# Engineering a Nanobody Against Archaeal Cas2

The target was an archaeal CRISPR-associated endoribonuclease, Cas2, from a protein family that helps microbes acquire immune memory. The modeled site lay mainly on its β-strands, with contributions from neighboring loops and helices.

Target sequence: MYVIVAYDVSVERVNKVKSYLRTQLTWVQNSVFEGDLSKARQMELLDKLNKIIDPKSDAITIYSFPTKKSLSRLDLGVKKGDPEERVI

Starting nanobody (VHH) sequence: QVQLQESGGGLVQAGGSLRLSCAASGNISSISLTGWYRQAPGKEREFVAGIIRHGVILYADSVKGRFTISRDNAKNTVYLQMNSLKPEDTAVYYCAVLLSRYYYSLDDADYWGQGTQVTVSS

Predicted structure:
């Protein structure tokens, strides 16, 4: 299964989260990783991250897809349509 | 808690364009993804395009290169520019949001708009 893992983690814990995710997934951009993980590996990943984060202040989201072929990731950044829509 | 209002649907000839809008209101601080789904008659609802809060943009393979999703943060509005429309794009298009800090599948969403009809004639 193809996954995107995004996080908002405080500075006190962010380096540990990033270090763990780099062992499991591929860095995409600040606070975002991607890769192929079985459902079992996704549950293990969540379990390990929950031991690192503070649920009151930190957030982790996993977006899971059957395969990457059913989905294209095109762009990094929310503004690709806004500023470039003015371009001639 | 989150209200979604779609607009911009209609009837268009193949090869034409439409721009859909989805305005979000309410408690929007916890939104992790805002996106578009569609459901054609007799088919299951499918993901079309989405923006996650960290700026990653996702497209279904069937629309890549033809559809462009964008967001105006000041208006809390997400747009779907649909170009080079085909009859197979005919569907009800739904704006949807996901609220999650944990595991999430794109098969379902937490809040749905009412839907807007897009009809592409051959």
């Amino acid at each position: 299964m193809y996954v995107i893992v995004a996080y908002d983690v405080s500075v006190e814990r962010v380096n540990k989260v990033k270090s763990y995710l780099r062992t499991q997934l591929t860095w995409v951009q600040n606070s975002v990783f991607e890769g192929d993980l079985s459902k079992a590996r996704q549950m293990e990943l969540l379990d390990k991250l929950n031991k690192i984060i503070d649920p009151k202040s930190d957030a982790i989201t996993i977006y899971s897809f059957p395969t990457k072929k059913s989905l294209s990731r095109l762009d990094l950044g929310v503004k690709k349509g806004d500023p470039e829509e003015r371009v001639i | 808690q989150v209200q979604l209002q779609e607009s911009g649907g209609g009837l268009v000839q193949a090869g034409g364009s439409l721009r859909l809008s989805c305005a979000a209101s309410g408690n929007i601080s916890s939104i992790s993804l805002t996106g578009w789904y569609r459901q054609a008659p007799g088919k299951e609802r499918e993901f079309v395009a989405g923006i996650i809060r960290h700026g990653v943009i996702l497209y279904a393979d069937s629309v890549k290169g033809r559809f462009t999703i964008s967001r105006d943060n000041a208006k809390n509005t997400v747009y779907l520019q649909m170009n080079s429309l085909k009859p197979e794009d005919t569907a009800v298009y739904y704006c949807a949001v996901l609220l999650s800090r944990y595991y999430y599948s794109l098969d379902d969403a937490d809040y749905w708009g009412q839907g807007t009809q897009v009809t592409v004639s051959s």

All structures and binding effects described here were computed, and none was tested experimentally. Each mutant was made from, and compared with, the best design so far, called the template. Residues are numbered sequentially along each chain, not by an antibody scheme, and CDR1, CDR2 and CDR3 are the binder's variable loops.

## 1. S105N

Ser105 in CDR3 became the larger, still polar asparagine. The starting design had no reliable placement on Cas2, so the serine's partners were unknown. The mutant looked like a wash in the predictions. Its placement was also uncertain, and the starting design remained the template.

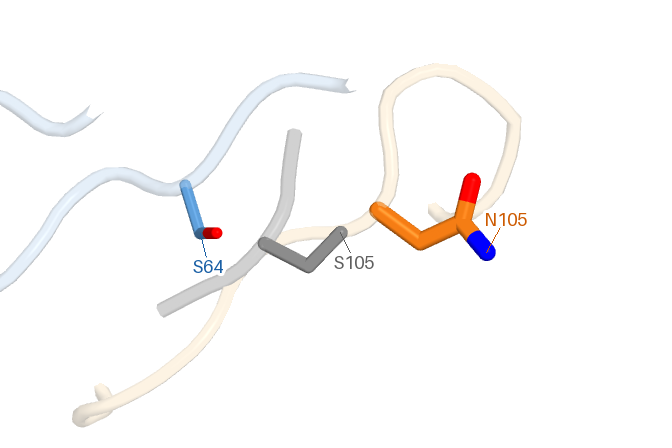
S105N near target Ser64, with the old side chain in gray, the new one in orange and the target in blue. Throughout, dashed lines are the polar contacts of just the one model drawn; the text counts only contacts that most of the models share.

## 2. I57F

Ile57 in CDR2, which had no assignable contacts, became aromatic phenylalanine. The takeaway was that predicted binding held steady. The larger hydrophobic side chain did not settle the binder on the target and was not kept.

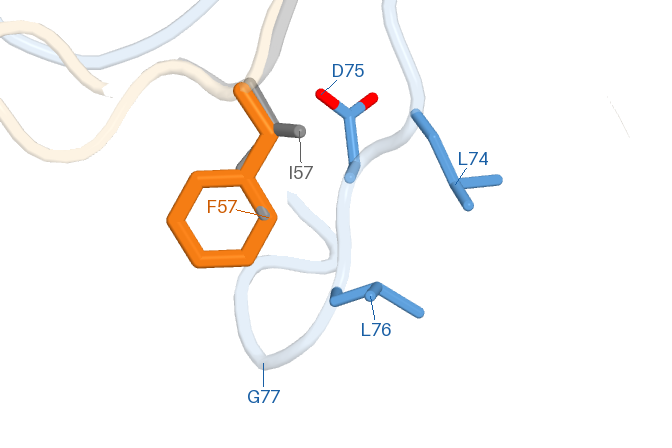
I57F beside target Leu74, Asp75, Leu76 and Gly77.

## 3. H54L/V56S/Y104L

Leucine replaced His54 in CDR2 and Tyr104 in CDR3, while serine replaced Val56 in CDR2. None had established partners. This mutant was predicted to bind more loosely than the template and was discarded. With no dependable structure, the loss could not be traced to any one mutation.

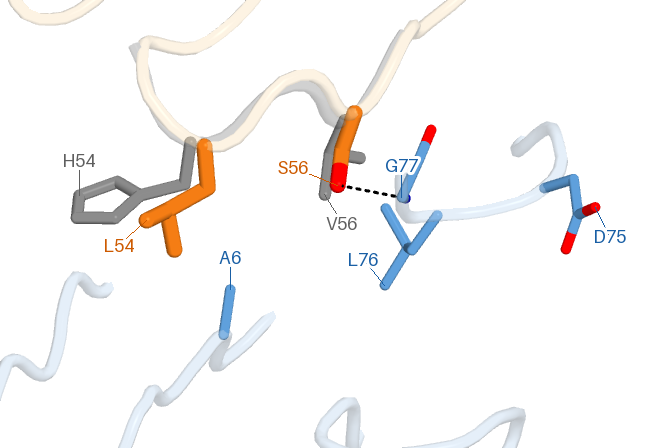
H54L/V56S near target Ala6, Asp75, Leu76 and Gly77, with the old binder laid onto the new pose.

## 4. L58F/Y103M/L106P

Leu58 in CDR2 became phenylalanine, and Tyr103 and Leu106 in CDR3 became methionine and proline. Their original contacts were unresolved. Predicted binding stayed put. Although proline restricts a loop's backbone, no clear binding mode emerged, and the template was retained.

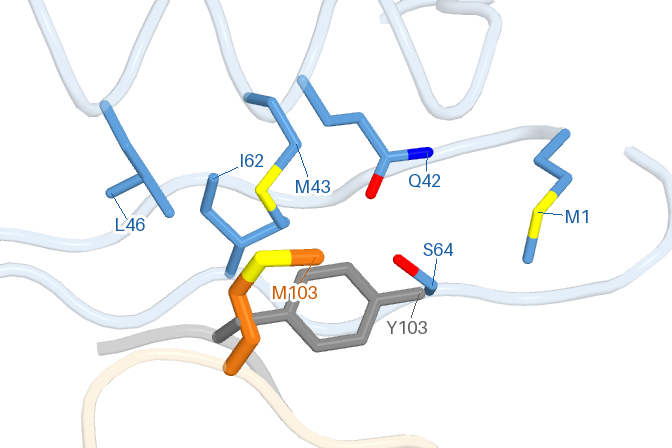
Y103M among target Gln42, Met43, Leu46, Ile62 and Ser64.

## 5. H54Q

His54 in CDR2, its partners unknown, exchanged its ring for the flexible amide of glutamine. In models of the complex, this variant bound as favorably as the template. Glutamine alone was not enough to define an interface and was not adopted.

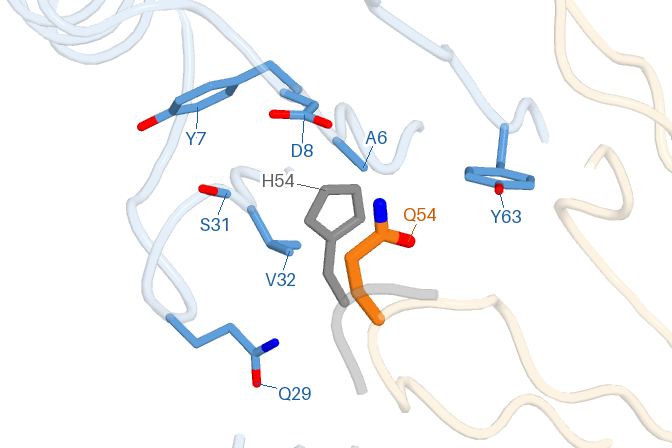
H54Q with target Ala6, Tyr7, Gln29, Ser31 and Val32.

## 6. V56D

Val56 in CDR2, also without defined contacts, became negatively charged aspartate. The mutant looked like a step backward in predicted binding and was dropped. A preference for a nonpolar residue here would fit mutant 3 as well, but no trustworthy contacts supported that inference.

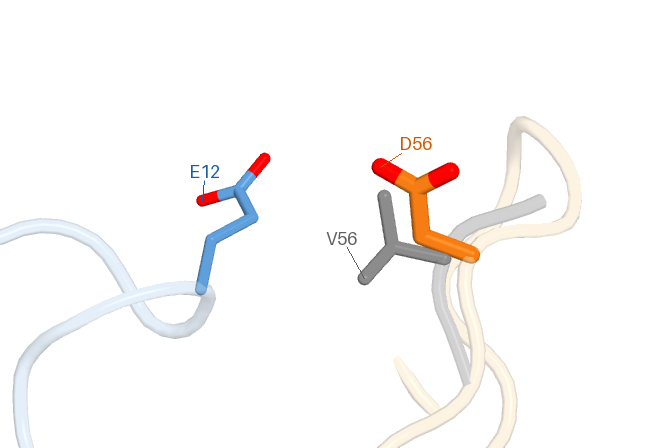
V56D near target Glu12, with the old binder superimposed on the new pose.

## 7. H54Q/V56R/R101G

In CDR2, His54 became glutamine and Val56 became arginine, while Arg101 in CDR3 became glycine. None could be placed against the target beforehand. The result was that computed binding deteriorated, so the template stood. The complex remained ill defined. Since H54Q alone had been neutral, suspicion fell on the other two mutations.

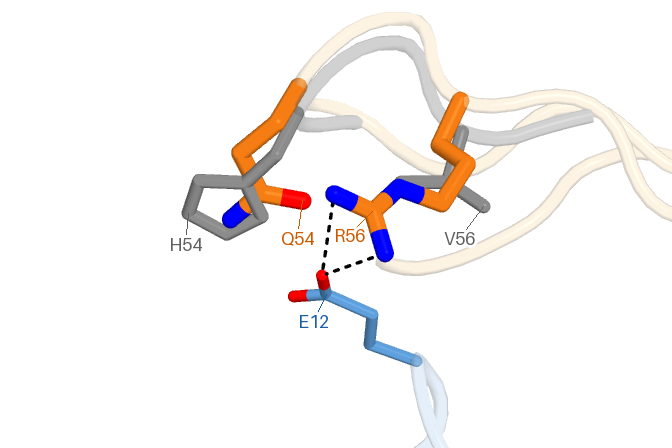
H54Q/V56R near target Glu12, with the old binder overlaid on the new pose.

## 8. H54Q/Y104T/L106I

H54Q was combined with two CDR3 mutations, Tyr104 to threonine and Leu106 to isoleucine, all at positions with unresolved contacts. This mutant was predicted to bind more tightly and became the template.

A defined interface now appeared. Binder Gln54 rested against target Ala6 and Val32 and made a backbone hydrogen bond to target Gln29. The backbone of binder Thr104 paired with those of target Ile62 and Ser64. Binder Ile106 also paired with target Ser64 and lay against target Phe65. Threonine and isoleucine are β-branched and favor extended backbones, so they may have helped CDR3 lie along the target strand. Neither was tested alone, however, and glutamine may have contributed in their company.

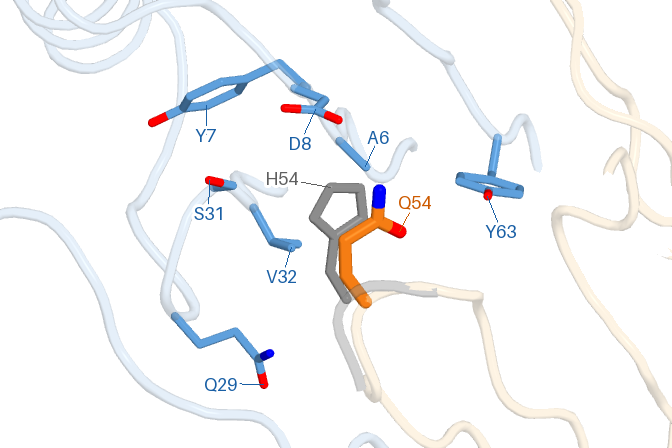
H54Q among target Ala6, Tyr7, Gln29, Ser31 and Val32.

## 9. S32G/S100L/Y102S

Ser32 in CDR1, which touched target Tyr63 and bonded to it through the backbone, became glycine. In CDR3, Ser100, with no lasting contact, became leucine. Binder Tyr102, which met target Leu46 and paired with the backbone of target Ile62, became serine. Predicted binding went up, and all three mutations were carried forward.

Binder Gly32 kept the hydrogen bond, Ser102 kept the tyrosine's contacts, and Leu100 only grazed target Thr61 and Tyr63. Elsewhere, binder Tyr103 gained packing against target Gln42, while binder Gln54 lost it with target Ala6. These small differences did not clearly explain the gain.

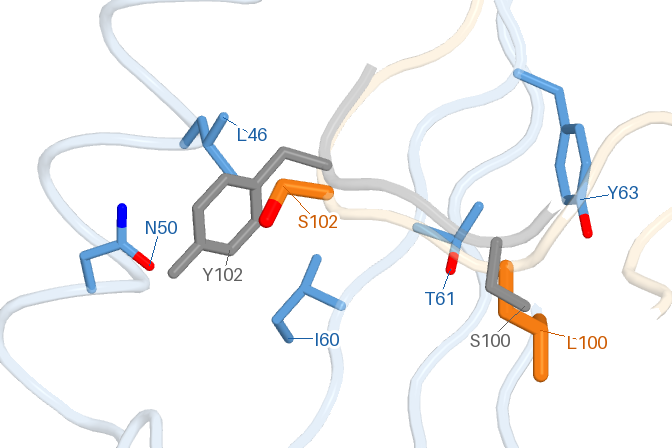
Y102S and S100L with target Leu46, Asn50, Ile60, Thr61 and Tyr63.

## 10. Y103H

Histidine replaced Tyr103 in CDR3, which lay against target Lys39, Gln42, Met43, Ile62 and Ser64 and hydrogen-bonded to that glutamine and serine. In the modeled complex, the variant bound as favorably as the template and was not kept.

Binder His103 retained the bond to target Gln42 and contact with target Ile62, while binder Thr104 added a backbone hydrogen bond to target Ser64. The tyrosine's wider contacts were apparently dispensable.

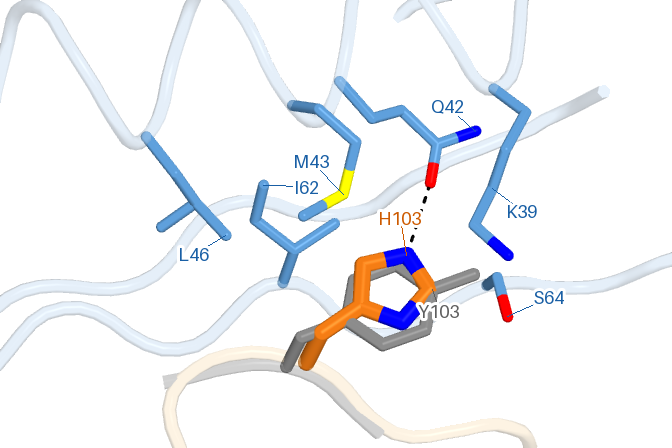
Y103H among target Lys39, Gln42, Met43, Ile62 and Ser64.

## 11. L33I

Leu33 in CDR1, which leaned on target Tyr63, became its isomer isoleucine. The mutant looked like a large step backward in the predictions and was rejected. The binder no longer had a reliable placement. Moving the branch point toward the backbone probably spoiled the fit against the aromatic ring or disturbed the loop's shape.

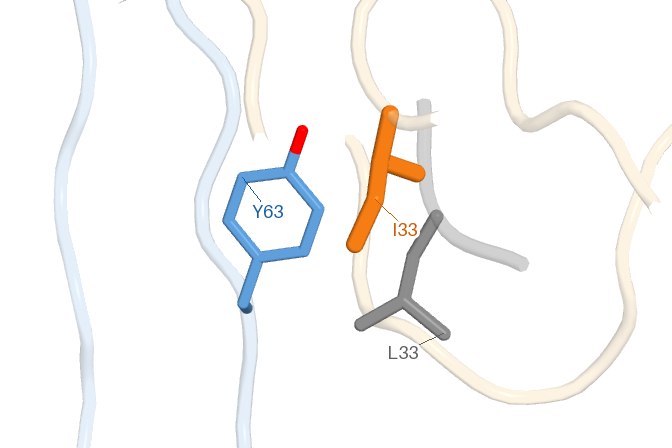
L33I beside target Tyr63.

## 12. S102R

Ser102 in CDR3, which touched target Leu46 and paired with the backbone of target Ile62, became arginine. The upshot was that computed binding held steady, and serine stayed.

Arginine preserved both interactions and added a hydrogen bond to target Asn50. The cost of ordering a long, hydrated side chain may have offset that bond. Tyrosine, serine and arginine had all supported the same backbone pairing, suggesting a tolerant position.

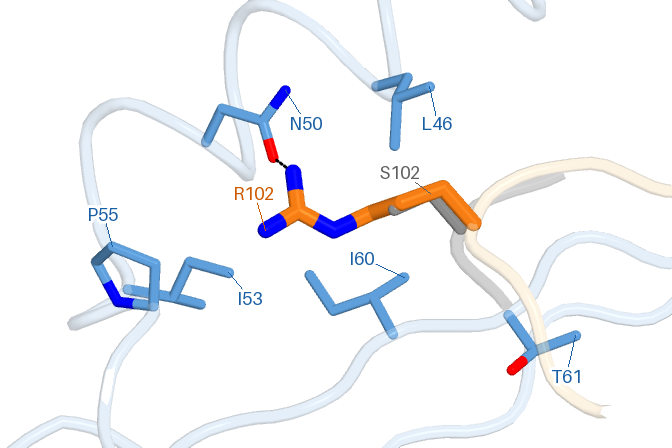
S102R with target Leu46, Asn50, Ile53 and Pro55.

## 13. Y103N

Binder Tyr103, still spread across target Lys39, Gln42, Met43, Ile62 and Ser64, became asparagine. This mutant was predicted to hold the target more tightly and became the template.

Binder Asn103 hydrogen-bonded to the backbone of target Ile62, which gave up its pairing with binder Ser102 and Thr104. Binder Ser102 also left target Leu46. In exchange, binder Arg101 bonded to the backbones of target Pro55 and Asp58 and settled against target Ala59. The short amide seemed to substitute for main-chain pairing, letting CDR3 adopt an arrangement that neither tyrosine nor histidine had supported.

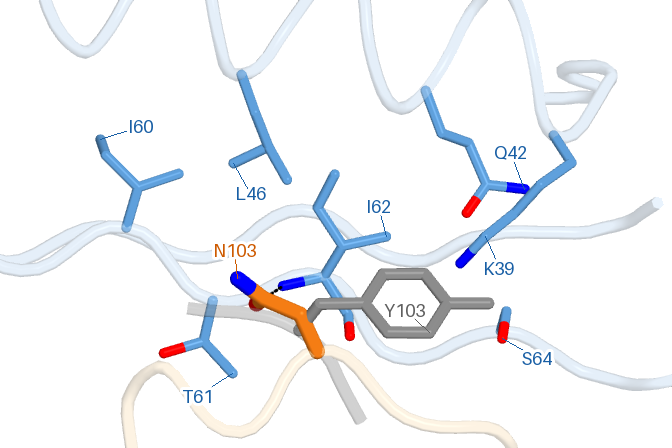
Y103N with target Gln42, Leu46, Ile60, Thr61 and Ile62.

## 14. I57F

Phenylalanine replaced Ile57 in CDR2, which in this template touched target Leu74 and Leu76 and paired with the former's backbone. Predicted binding went up, and the mutation was kept.

The binder shifted, and its Phe57 lay against target Lys79, whose long aliphatic stem can support a ring. Binder Phe47 moved from target Leu71 to Leu74, and binder Ile52 from target Val32 to Ile4. Binder Gln54 regained target Ala6, while binder Val56 left target Arg73. The benefit probably came from this broader repacking. The same mutation had been neutral in mutant 2, so its value depended on the surrounding sequence.

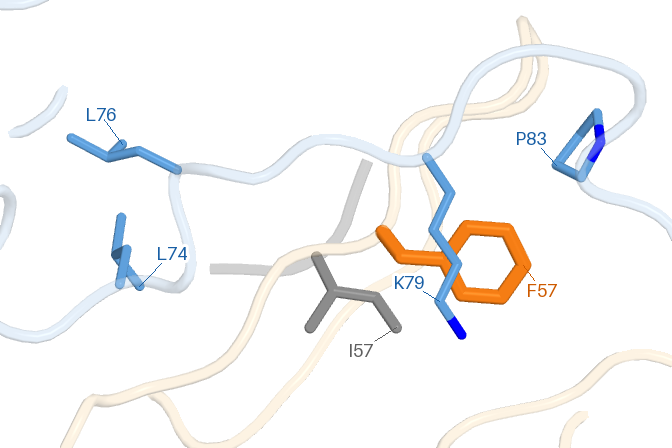
I57F with target Leu74, Leu76, Lys79 and Pro83.

## 15. N103Y

Binder Asn103, hydrogen-bonded to the backbone of target Ile62, was returned to tyrosine. In models of the complex, the variant bound far less favorably than the template and was discarded.

Tyrosine recovered its bonds to target Gln42 and Ser64, and the binder moved so that its Ser102 and Thr104 again paired with target Ile62. Binder Arg101 lost target Asp58 and Ala59, and binder Gln54 lost target Ser31. The ring's richer local contacts apparently could not compensate for the altered loop arrangement.

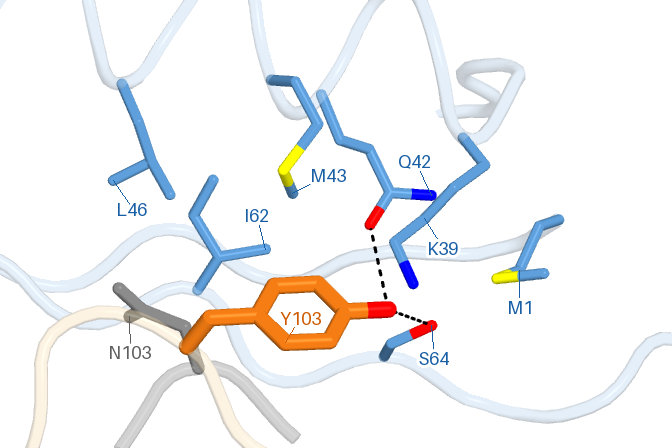
N103Y among target Gln42, Met43, Ile62 and Ser64.

## 16. N103G

Binder Asn103 became glycine, removing the amide that bonded to target Ile62. The mutant looked like a major setback in predicted binding, and asparagine was retained.

Glycine scarcely reached target Ile62. The binder shifted, its Ser102 and Thr104 resumed their earlier pairing, and its Arg101 again lost target Asp58 and Ala59. Binder Ser105 also lost its bond to target Ser64. Asparagine's advantage therefore seemed to involve its hydrogen bond, beyond simply being smaller than tyrosine.

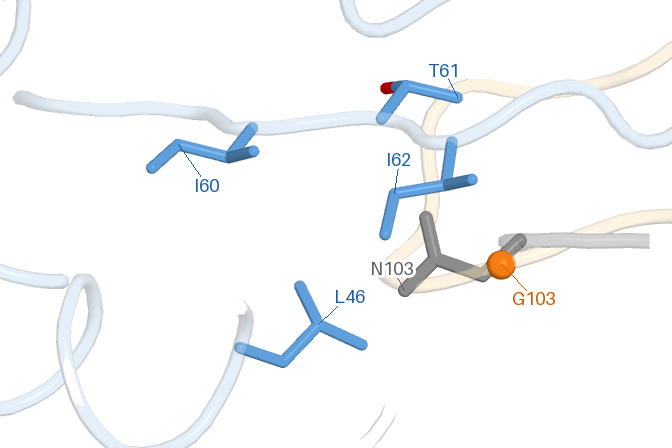
N103G with target Leu46, Ile60, Thr61 and Ile62.

## 17. G55R

Gly55 in CDR2, which only brushed target Gln29 and Lys79, became arginine. The takeaway was that predicted binding deteriorated sharply, and glycine stayed.

Arginine made only glancing contact with target Gln29 and Asn30. As the binder moved, its Gln54 lost packing with target Ala6 and hydrogen bonds with target Tyr7 and Gln29, and CDR3 reverted to its earlier pairing. Glycine may have permitted a tight turn or close approach that positioned its neighbor.

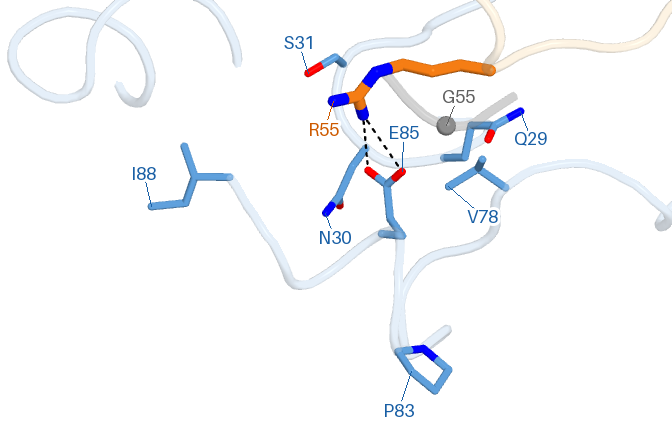
G55R with target Gln29, Asn30, Ser31 and Val78.

## 18. N103R

Arginine replaced binder Asn103, the partner of the target's Ile62 backbone. This mutant was predicted to bind far more loosely, and the template was unchanged.

Arginine bonded to target Gln42 and lay along target Met43, Leu46 and Ile62, but brought its positive charge near target Lys39. The binder shifted, separating its Phe47 from target Leu74 and costing its Gln54 a bond to target Tyr7 and contact with target Ser31. Repulsion may have contributed, but uncharged tyrosine and glycine had also fared badly. Loss of the asparagine's backbone bond was the likelier common cause.

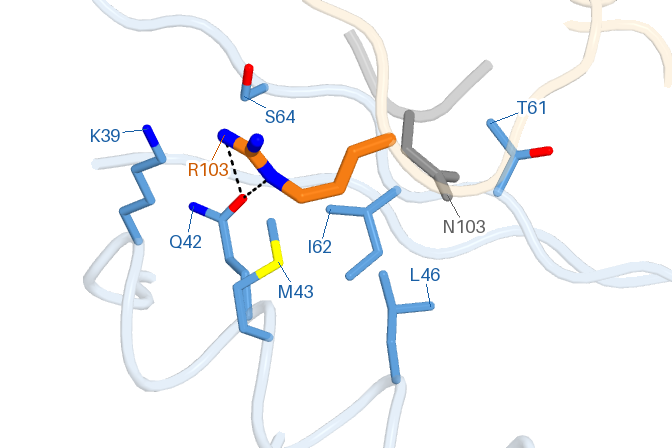
N103R among target Lys39, Gln42, Met43, Leu46 and Ile62.

## The final design and the target's preferences

The best design was mutant 14, carrying S32G/H54Q/I57F/S100L/Y102S/Y103N/Y104T/L106I. It was predicted to bind far better than the starting nanobody, through a confidently modeled interface.

Final sequence: QVQLQESGGGLVQAGGSLRLSCAASGNISSIGLTGWYRQAPGKEREFVAGIIRQGVFLYADSVKGRFTISRDNAKNTVYLQMNSLKPEDTAVYYCAVLLLRSNTSIDDADYWGQGTQVTVSS

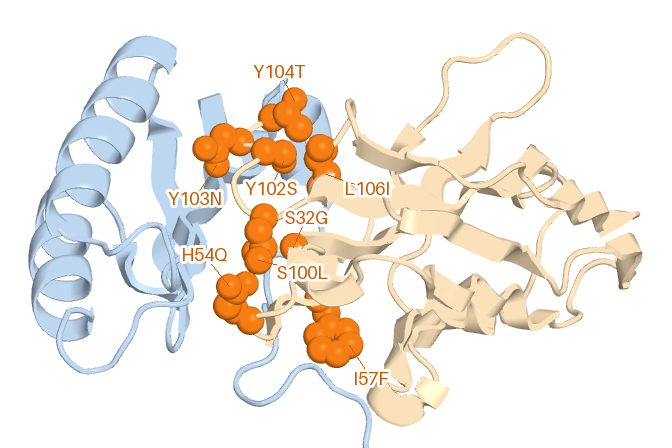
The whole final complex, with the target in pale blue, the binder in pale orange and side chains that differ from the start as orange spheres.

The predictions favored a CDR3 that followed the target strand from Thr61 to Phe65. Binder position 103 did best with asparagine, whose short amide reached the target backbone while binder Arg101 engaged target Pro55, Asp58 and Ala59. Binder residues 104 to 106 hydrogen-bonded to target Ser64. The β-branched threonine and isoleucine appeared to suit that stretch, although their separate contributions were unknown.

In CDR2, the models favored Gln54 for mixed packing and hydrogen bonding, glycine at 55 and an aromatic ring at 57. Nonpolar binder residues covered the target's strands: Leu33, Ile52 and Leu98 met target Tyr63, Val56 met target Val32, and Leu58 met target Ile4 and Phe65. Further along, binder Phe47, Tyr59 and Asp61 engaged target residues 73 to 75, and binder Lys64 formed a salt bridge with target Asp75, though these four positions were never varied.

The predictions argued against isoleucine at binder position 33, arginine at 55, aspartate at 56, and tyrosine, glycine or arginine at 103. Overall, they favored side chains that preserved the fit of whole loops over those that merely added contacts of their own.